Student: A tryptophan sits on a strand of this ester cyclase, with phenylalanine and isoleucine side chains nearby. Our starting binder is a 63-residue minibinder.

Target: MNPEDSKSILARLFDEVLTQDNQDLIDELYDESYEFIVPKLAGMTTNVVQGRENFKKRVTAFRNSFPDVVYSIDSFVSNGEIVATSFTFSGTHTNEFAGFPASNRRVDVTGIHFAQLQNGKIVKTWAGFTNIAEVLAA

Starting binder: MKLSKEDREELIEFAELLLDFFPDDEEVVKIIMAYVGGYVDVDEEDVEDVVEEAREIWRKRKR

Predicted complex (target, then binder):
Amino acid sequence: MNPEDSKSILARLFDEVLTQDNQDLIDELYDESYEFIVPKLAGMTTNVVQGRENFKKRVTAFRNSFPDVVYSIDSFVSNGEIVATSFTFSGTHTNEFAGFPASNRRVDVTGIHFAQLQNGKIVKTWAGFTNIAEVLAA
Amino acid sequence: MKLSKEDREELIEFAELLLDFFPDDEEVVKIIMAYVGGYVDVDEEDVEDVVEEAREIWRKRKR
């Protein structure tokens, strides 16, 4: 896939799926066997979400913690198969997330997101937040 | 803290992906330290070993 098309897929993910909560697009953008991978975190029992349907549940759960979330892409680079994204999400922290109790504060969290694409679909993501402990523990 | 075998294998895969974008292994070490360091007190030496092994895998893929 050319890099421009791969970036377009990721832009739709952050804007339409994650910011606008359009979960129907998950079936279009993601492979059925999709894996979503984060580093193991204190208080988390599972760091790998296996399967596109389970990923939908993760998106819903994240939205319960940050119901007003807005994602912005700060930069991304692609070689056509891997898209590396630097992003910021902004929202109000209303429920427990990543082992941190709800703070009820508006927060800005930065992160990195690497998506692997095969046959025009997202098959694996590696994602992490670069400042989450600093922001949520304050 | 010493990485478990499973955690180490996971970070090797991630490091391999990072090497497509960052040619300097030292920068990849710093990125991984930032990625996990907010929650886990991991030794930089262990991350350096992860990146060294990932670079070996990366070289074989590029052959």

Tutor: That is the target's Trp126. Structures and binding effects here are all computed, not measured. Mutations are always in the binder, and the residues they touch belong to the target.

Student: What does Asp7Thr do in the first helix?

Tutor: Asp7 has no reliable contacts, since the starting design cannot be placed confidently. The mutant ranks better and becomes the running best. Thr7 hydrogen-bonds to the backbone of Lys40, which may help position the helix.

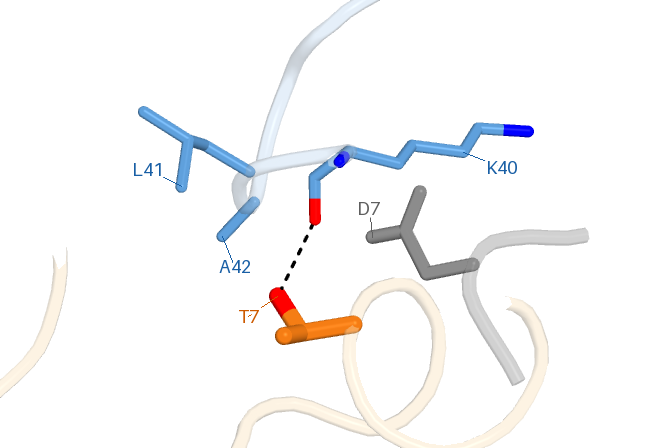
Asp7Thr beside Lys40, Leu41 and Ala42, with the old side chain gray, the new one orange and target residues blue. Only one of the repeated predictions is pictured each time, with dashes for its possible hydrogen bonds; the description keeps to bonds found in a majority of the models.

Student: And Leu17Ile + Leu18Tyr + Tyr35Leu?

Tutor: Leu17 touches Trp126, and Leu18 touches Phe114. Tyr35, in the second helix, hydrogen-bonds to Val38's backbone and lies against Val38, Pro39, Ile112, Trp126 and Ala127. The predicted effect is negative. The pose becomes uncertain, and no single mutation can be blamed.

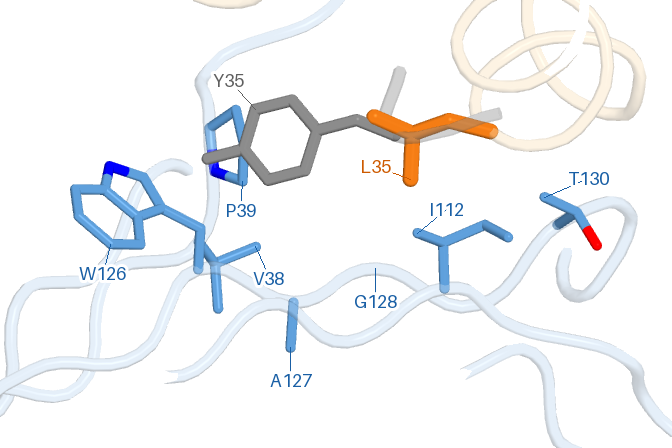
Tyr35Leu near the target's Val38, Pro39, Ile112 and Trp126.

Student: Does Tyr35Trp alone, still aromatic, suit those neighbors?

Tutor: It underperforms in silico, without a dependable pose. The larger ring may fit poorly, and it lacks tyrosine's hydroxyl for bonding to Val38.

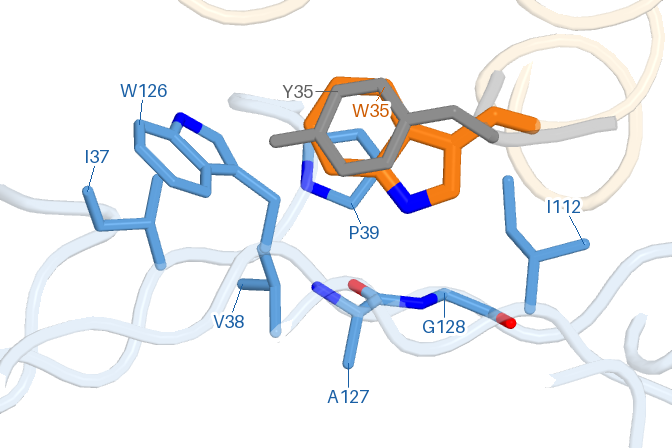
Tyr35Trp among the target's Val38, Pro39 and Trp126.

Student: What about Gly37Thr in the same helix?

Tutor: Gly37 only grazes Thr130. This is a predicted loss, with placement in doubt. A branched side chain might crowd the target or strain the helix.

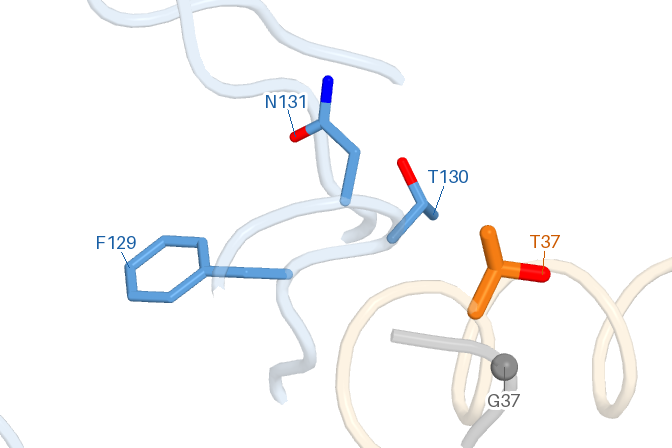
Gly37Thr overlaid on the earlier pose, near the target's Phe129, Thr130 and Asn131.

Student: How does Leu17Phe + Phe21Met + Tyr35Asn fare?

Tutor: Leu17 and Tyr35 both meet Trp126, while Phe21, in the first helix, rests against Glu81 and Ile82. The mutant ranks far worse and has no clear pose. A short, polar asparagine probably covers this hydrophobic surface poorly, though the other mutations may contribute.

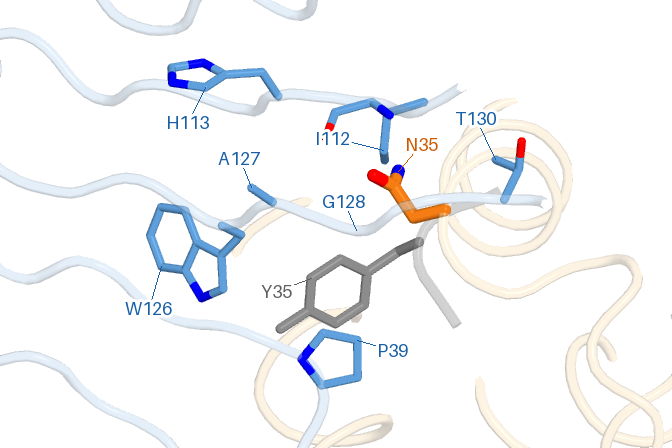
Tyr35Asn overlaid on the earlier pose, near the target's Pro39, Ile112 and Trp126.

Student: And Ala34Ile?

Tutor: Ala34, in the second helix, contacts Ile112. The mutation is predicted to diminish binding. No convincing pose emerges, perhaps because there is little room for more than a methyl group.

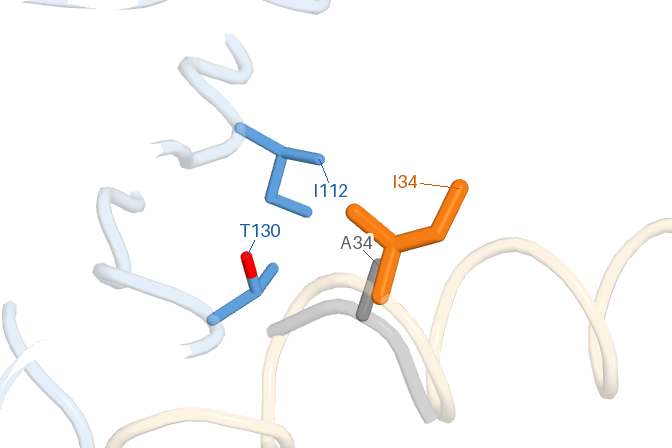
Ala34Ile overlaid on the earlier pose, beside the target's Ile112 and Thr130.

Student: What happens with Glu10Asn + Phe14Met + Tyr35Glu?

Tutor: In the first helix, Glu10 touches Lys40 and bonds to its backbone, and Phe14 leans on Phe114 and Trp126. Tyr35 bridges Val38 and Trp126. The predicted loss is large, and the pose is unresolved. Burying glutamate's charge among nonpolar groups is one plausible cause.

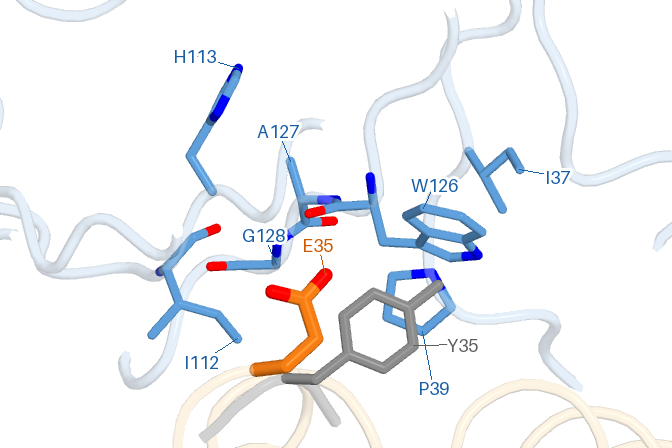
Tyr35Glu overlaid on the earlier pose, near the target's Pro39, Ile112 and Trp126.

Student: What about Tyr35Ala by itself?

Tutor: That removes both the ring against Trp126 and the hydroxyl near Val38. The predicted effect is strongly negative, leaving no trustworthy pose. Since nothing else changes, this tyrosine appears to be an anchor.

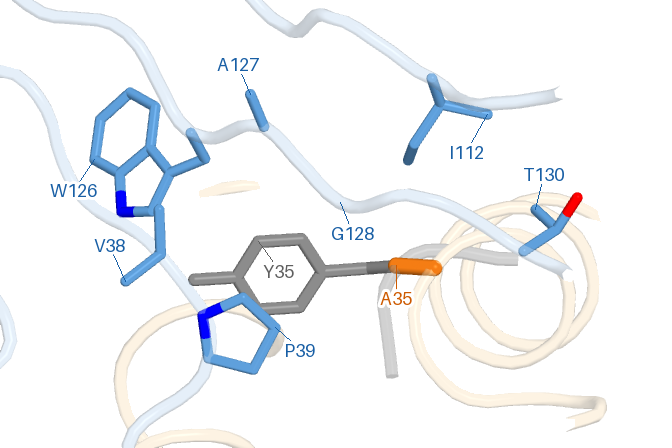
Tyr35Ala overlaid on the earlier pose, near the target's Val38, Pro39 and Trp126.

Student: And Ile31Phe + Ala34Ile + Tyr35Phe, all in the second helix?

Tutor: Ile31 touches Phe114, while Ala34 and Tyr35 share Ile112. This mutant underperforms badly in silico and cannot be placed reliably. Ala34Ile already ranks worse alone, so the missing hydroxyl need not be the whole explanation.

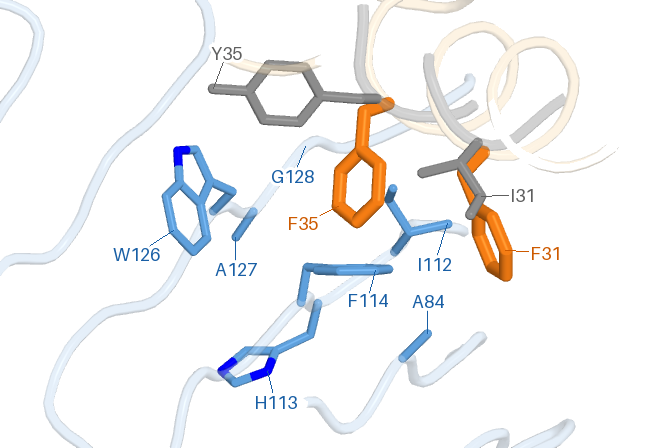
Tyr35Phe and Ile31Phe overlaid on the earlier pose, near the target's Ile112, Phe114 and Trp126.

Student: How about Glu10His, replacing the glutamate that sits against Lys40?

Tutor: It gives a predicted gain and joins Thr7 in the running best. His10 hydrogen-bonds to Val38's backbone and contacts Pro39 and Lys40, although the binder's Phe21 leaves Glu81. A ring that also hydrogen-bonds may suit this loop better than a carboxylate.

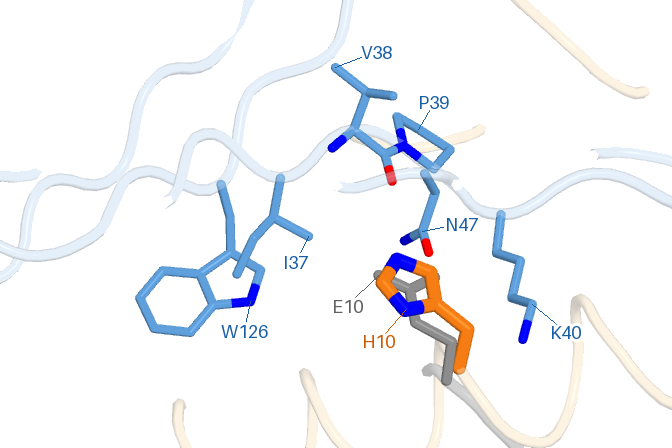
Glu10His beside the target's Val38, Pro39 and Lys40.

Student: What does Phe14Leu do where the ring meets Phe114 and Trp126?

Tutor: It is predicted to diminish binding sharply. Leu14 keeps both partners, but the binder's Thr7 loses its bond to Lys40, and His10 trades Pro39 and Lys40 for Ile37 and Val48. Its Glu6 also reaches Asn47. With these surrounding residues, the smaller side chain seems to let the helix shift.

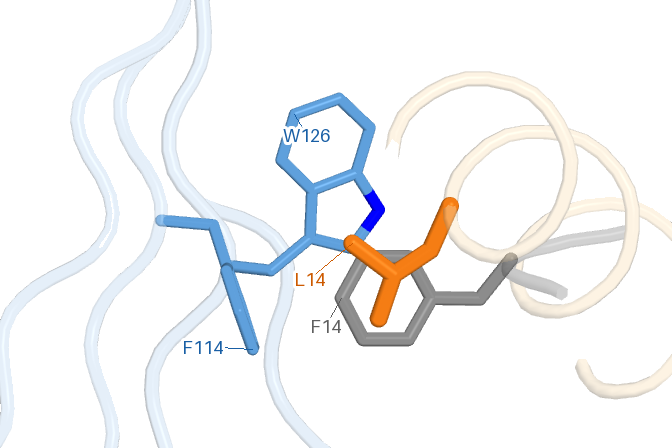
Phe14Leu next to the target's Phe114 and Trp126.

Student: And Thr7Glu + Phe22Thr + Tyr35Phe?

Tutor: Thr7 bonds to Lys40's backbone, and Phe22, in a loop, touches Phe114. Tyr35 still bonds to Val38, and now lies along Pro39, Trp126, Ala127 and Gly128. The mutant ranks far worse, with an uncertain pose. Giving up hydrogen bonds and an aromatic contact together could explain it.

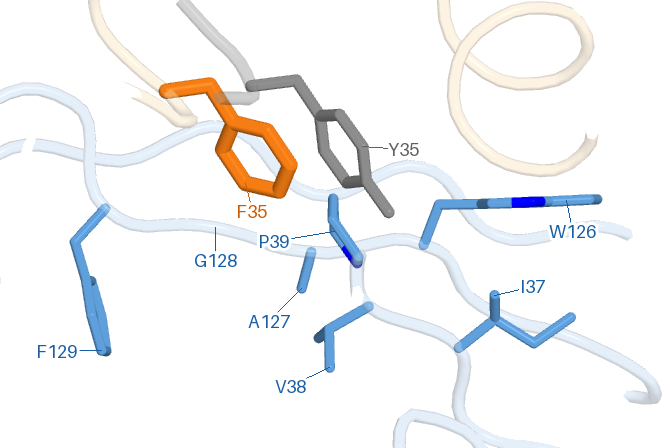
Tyr35Phe near the target's Val38, Pro39 and Trp126.

Student: What about Gly38Asp, in the loop after the second helix?

Tutor: Gly38 makes backbone-to-backbone hydrogen bonds with Phe129 and Thr130. The predicted effect is negative. Asp38 keeps the Thr130 bond, touches Asn131 and Ala133, and bonds to the backbone of Ile132, Ala133 and Glu134, but sits near Glu134's negative charge. The binder's Thr7 and His10 also let go of Lys40, which forms a salt bridge with Glu6 instead. Repulsion and that rearrangement may outweigh the new bonds.

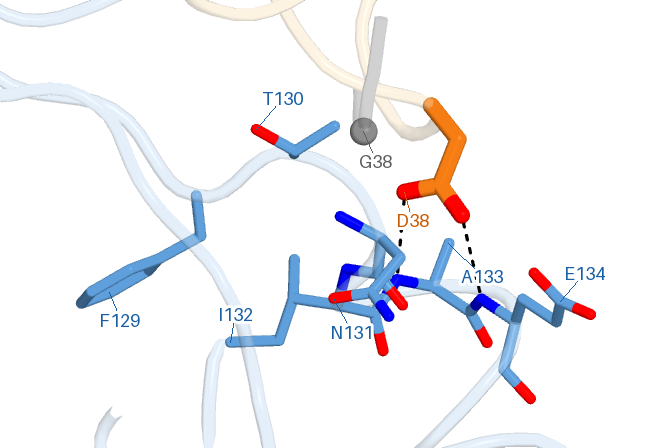
Gly38Asp beside the target's Thr130, Ile132, Ala133 and Glu134.

Student: And Gly37Ser, at the glycine that brushes Thr130?

Tutor: The predicted effect is about neutral, so Gly37 stays. Ser37 likewise only skims Thr130, while the binder's Tyr35 gains contact with Val38 and Ile31 loses Phe114. Serine may be tolerated because it lacks threonine's branch.

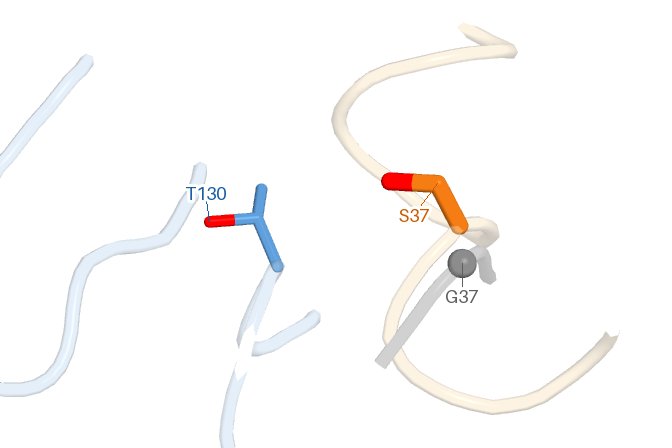
Gly37Ser near the target's Thr130.

Student: How does Phe21Met + Tyr35Phe + Tyr39Phe compare?

Tutor: Phe21 now touches Asn79 and Ile82, and Tyr35 bonds to Val38. Tyr39, in the loop, nestles against Pro39, Leu41, Gly128 and Phe129, bonding to Phe129's backbone. A large predicted loss follows, with no firm pose. The hydroxyls probably matter, but their removal is not separated from Phe21Met.

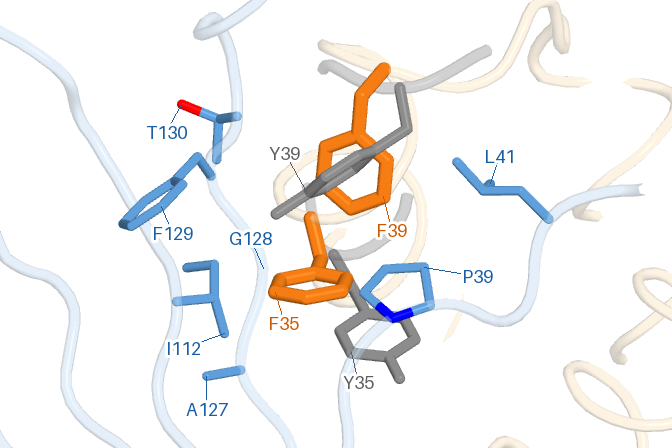
Tyr35Phe and Tyr39Phe overlaid on the earlier pose, near the target's Pro39, Leu41 and Phe129.

Student: What about Phe14Leu + Phe21Asn + Ile31Trp?

Tutor: Phe14 contacts Phe114 and Trp126, Phe21 contacts Asn79 and Ile82, and Ile31 contacts Phe114. The mutant is predicted to boost binding greatly, and all three mutations enter the running best. Leu14 keeps its partners. Asn21 hydrogen-bonds to Asn79 through side chain and backbone while still touching Ile82, and Trp31 spreads across Val77, Ala84, Ile112 and Phe114. The binder's Leu17 gains Ile82, and its Phe22 moves from Phe114 to Val77 and Ser78.

Phe14Leu alone ranks far worse, so its effect seems to depend on context. Perhaps leucine leaves room for tryptophan, but credit cannot be divided among the mutations.

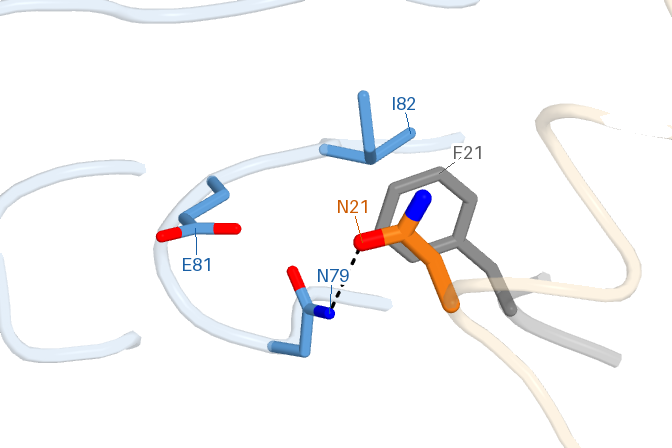
Phe21Asn beside the target's Asn79, Glu81 and Ile82.

Student: And Leu14Phe + Tyr35Ala + Tyr39Phe?

Tutor: Leu14 meets Phe114 and Trp126, while Tyr35 and Tyr39 flank Pro39 and bond to the backbones of Val38 and Phe129, respectively. The mutant ranks far worse. It adopts a different pose, with Phe14 adding Ala84 and Ile112, Ala35's backbone bonding to Ser75, and Phe39 against Thr110, Gly111 and Thr130. Losing the tyrosine anchor probably contributes, as Tyr35Ala alone suggests.

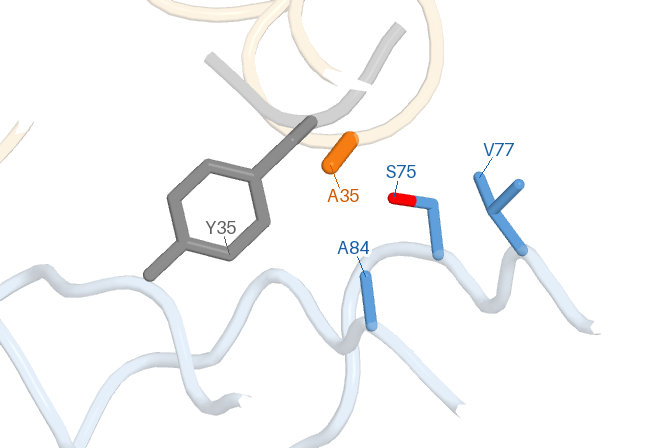
Tyr35Ala with the old binder overlaid on the new pose, near the target's Ser75, Val77 and Ala84.

Student: Which design ranks best overall?

Tutor: The one carrying Asp7Thr + Glu10His + Phe14Leu + Phe21Asn + Ile31Trp. It far outperforms the start in silico, with a confidently predicted interface.

Final binder: MKLSKETREHLIELAELLLDNFPDDEEVVKWIMAYVGGYVDVDEEDVEDVVEEAREIWRKRKR

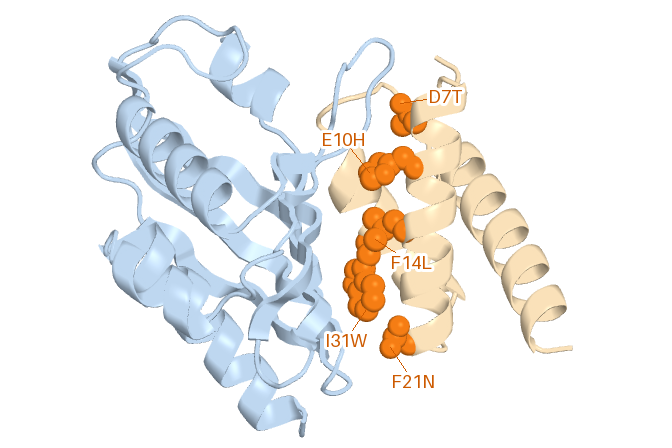
The final complex, with the target pale blue, the binder pale orange and side chains that differ from the start as orange spheres.

Student: So what does this target want from a binder?

Tutor: The predictions favor hydrophobic coverage of its Ile112, Phe114 and Trp126, supplied by the binder's Leu14, Leu17, Leu18, Trp31 and Tyr35. Around that patch they favor uncharged hydrogen-bonding groups: Tyr35 to Val38, Tyr39 to Phe129, Thr7 to Lys40 and Asn21 to Asn79. His10 suits the target's Pro39 and Lys40, and Phe22 covers Val77 and Ile82. Binder positions 34, 37 and 38 appear best kept small. The predictions disfavor replacing Tyr35, placing an acid near the target's Glu134, and shrinking position 14 without accompanying changes.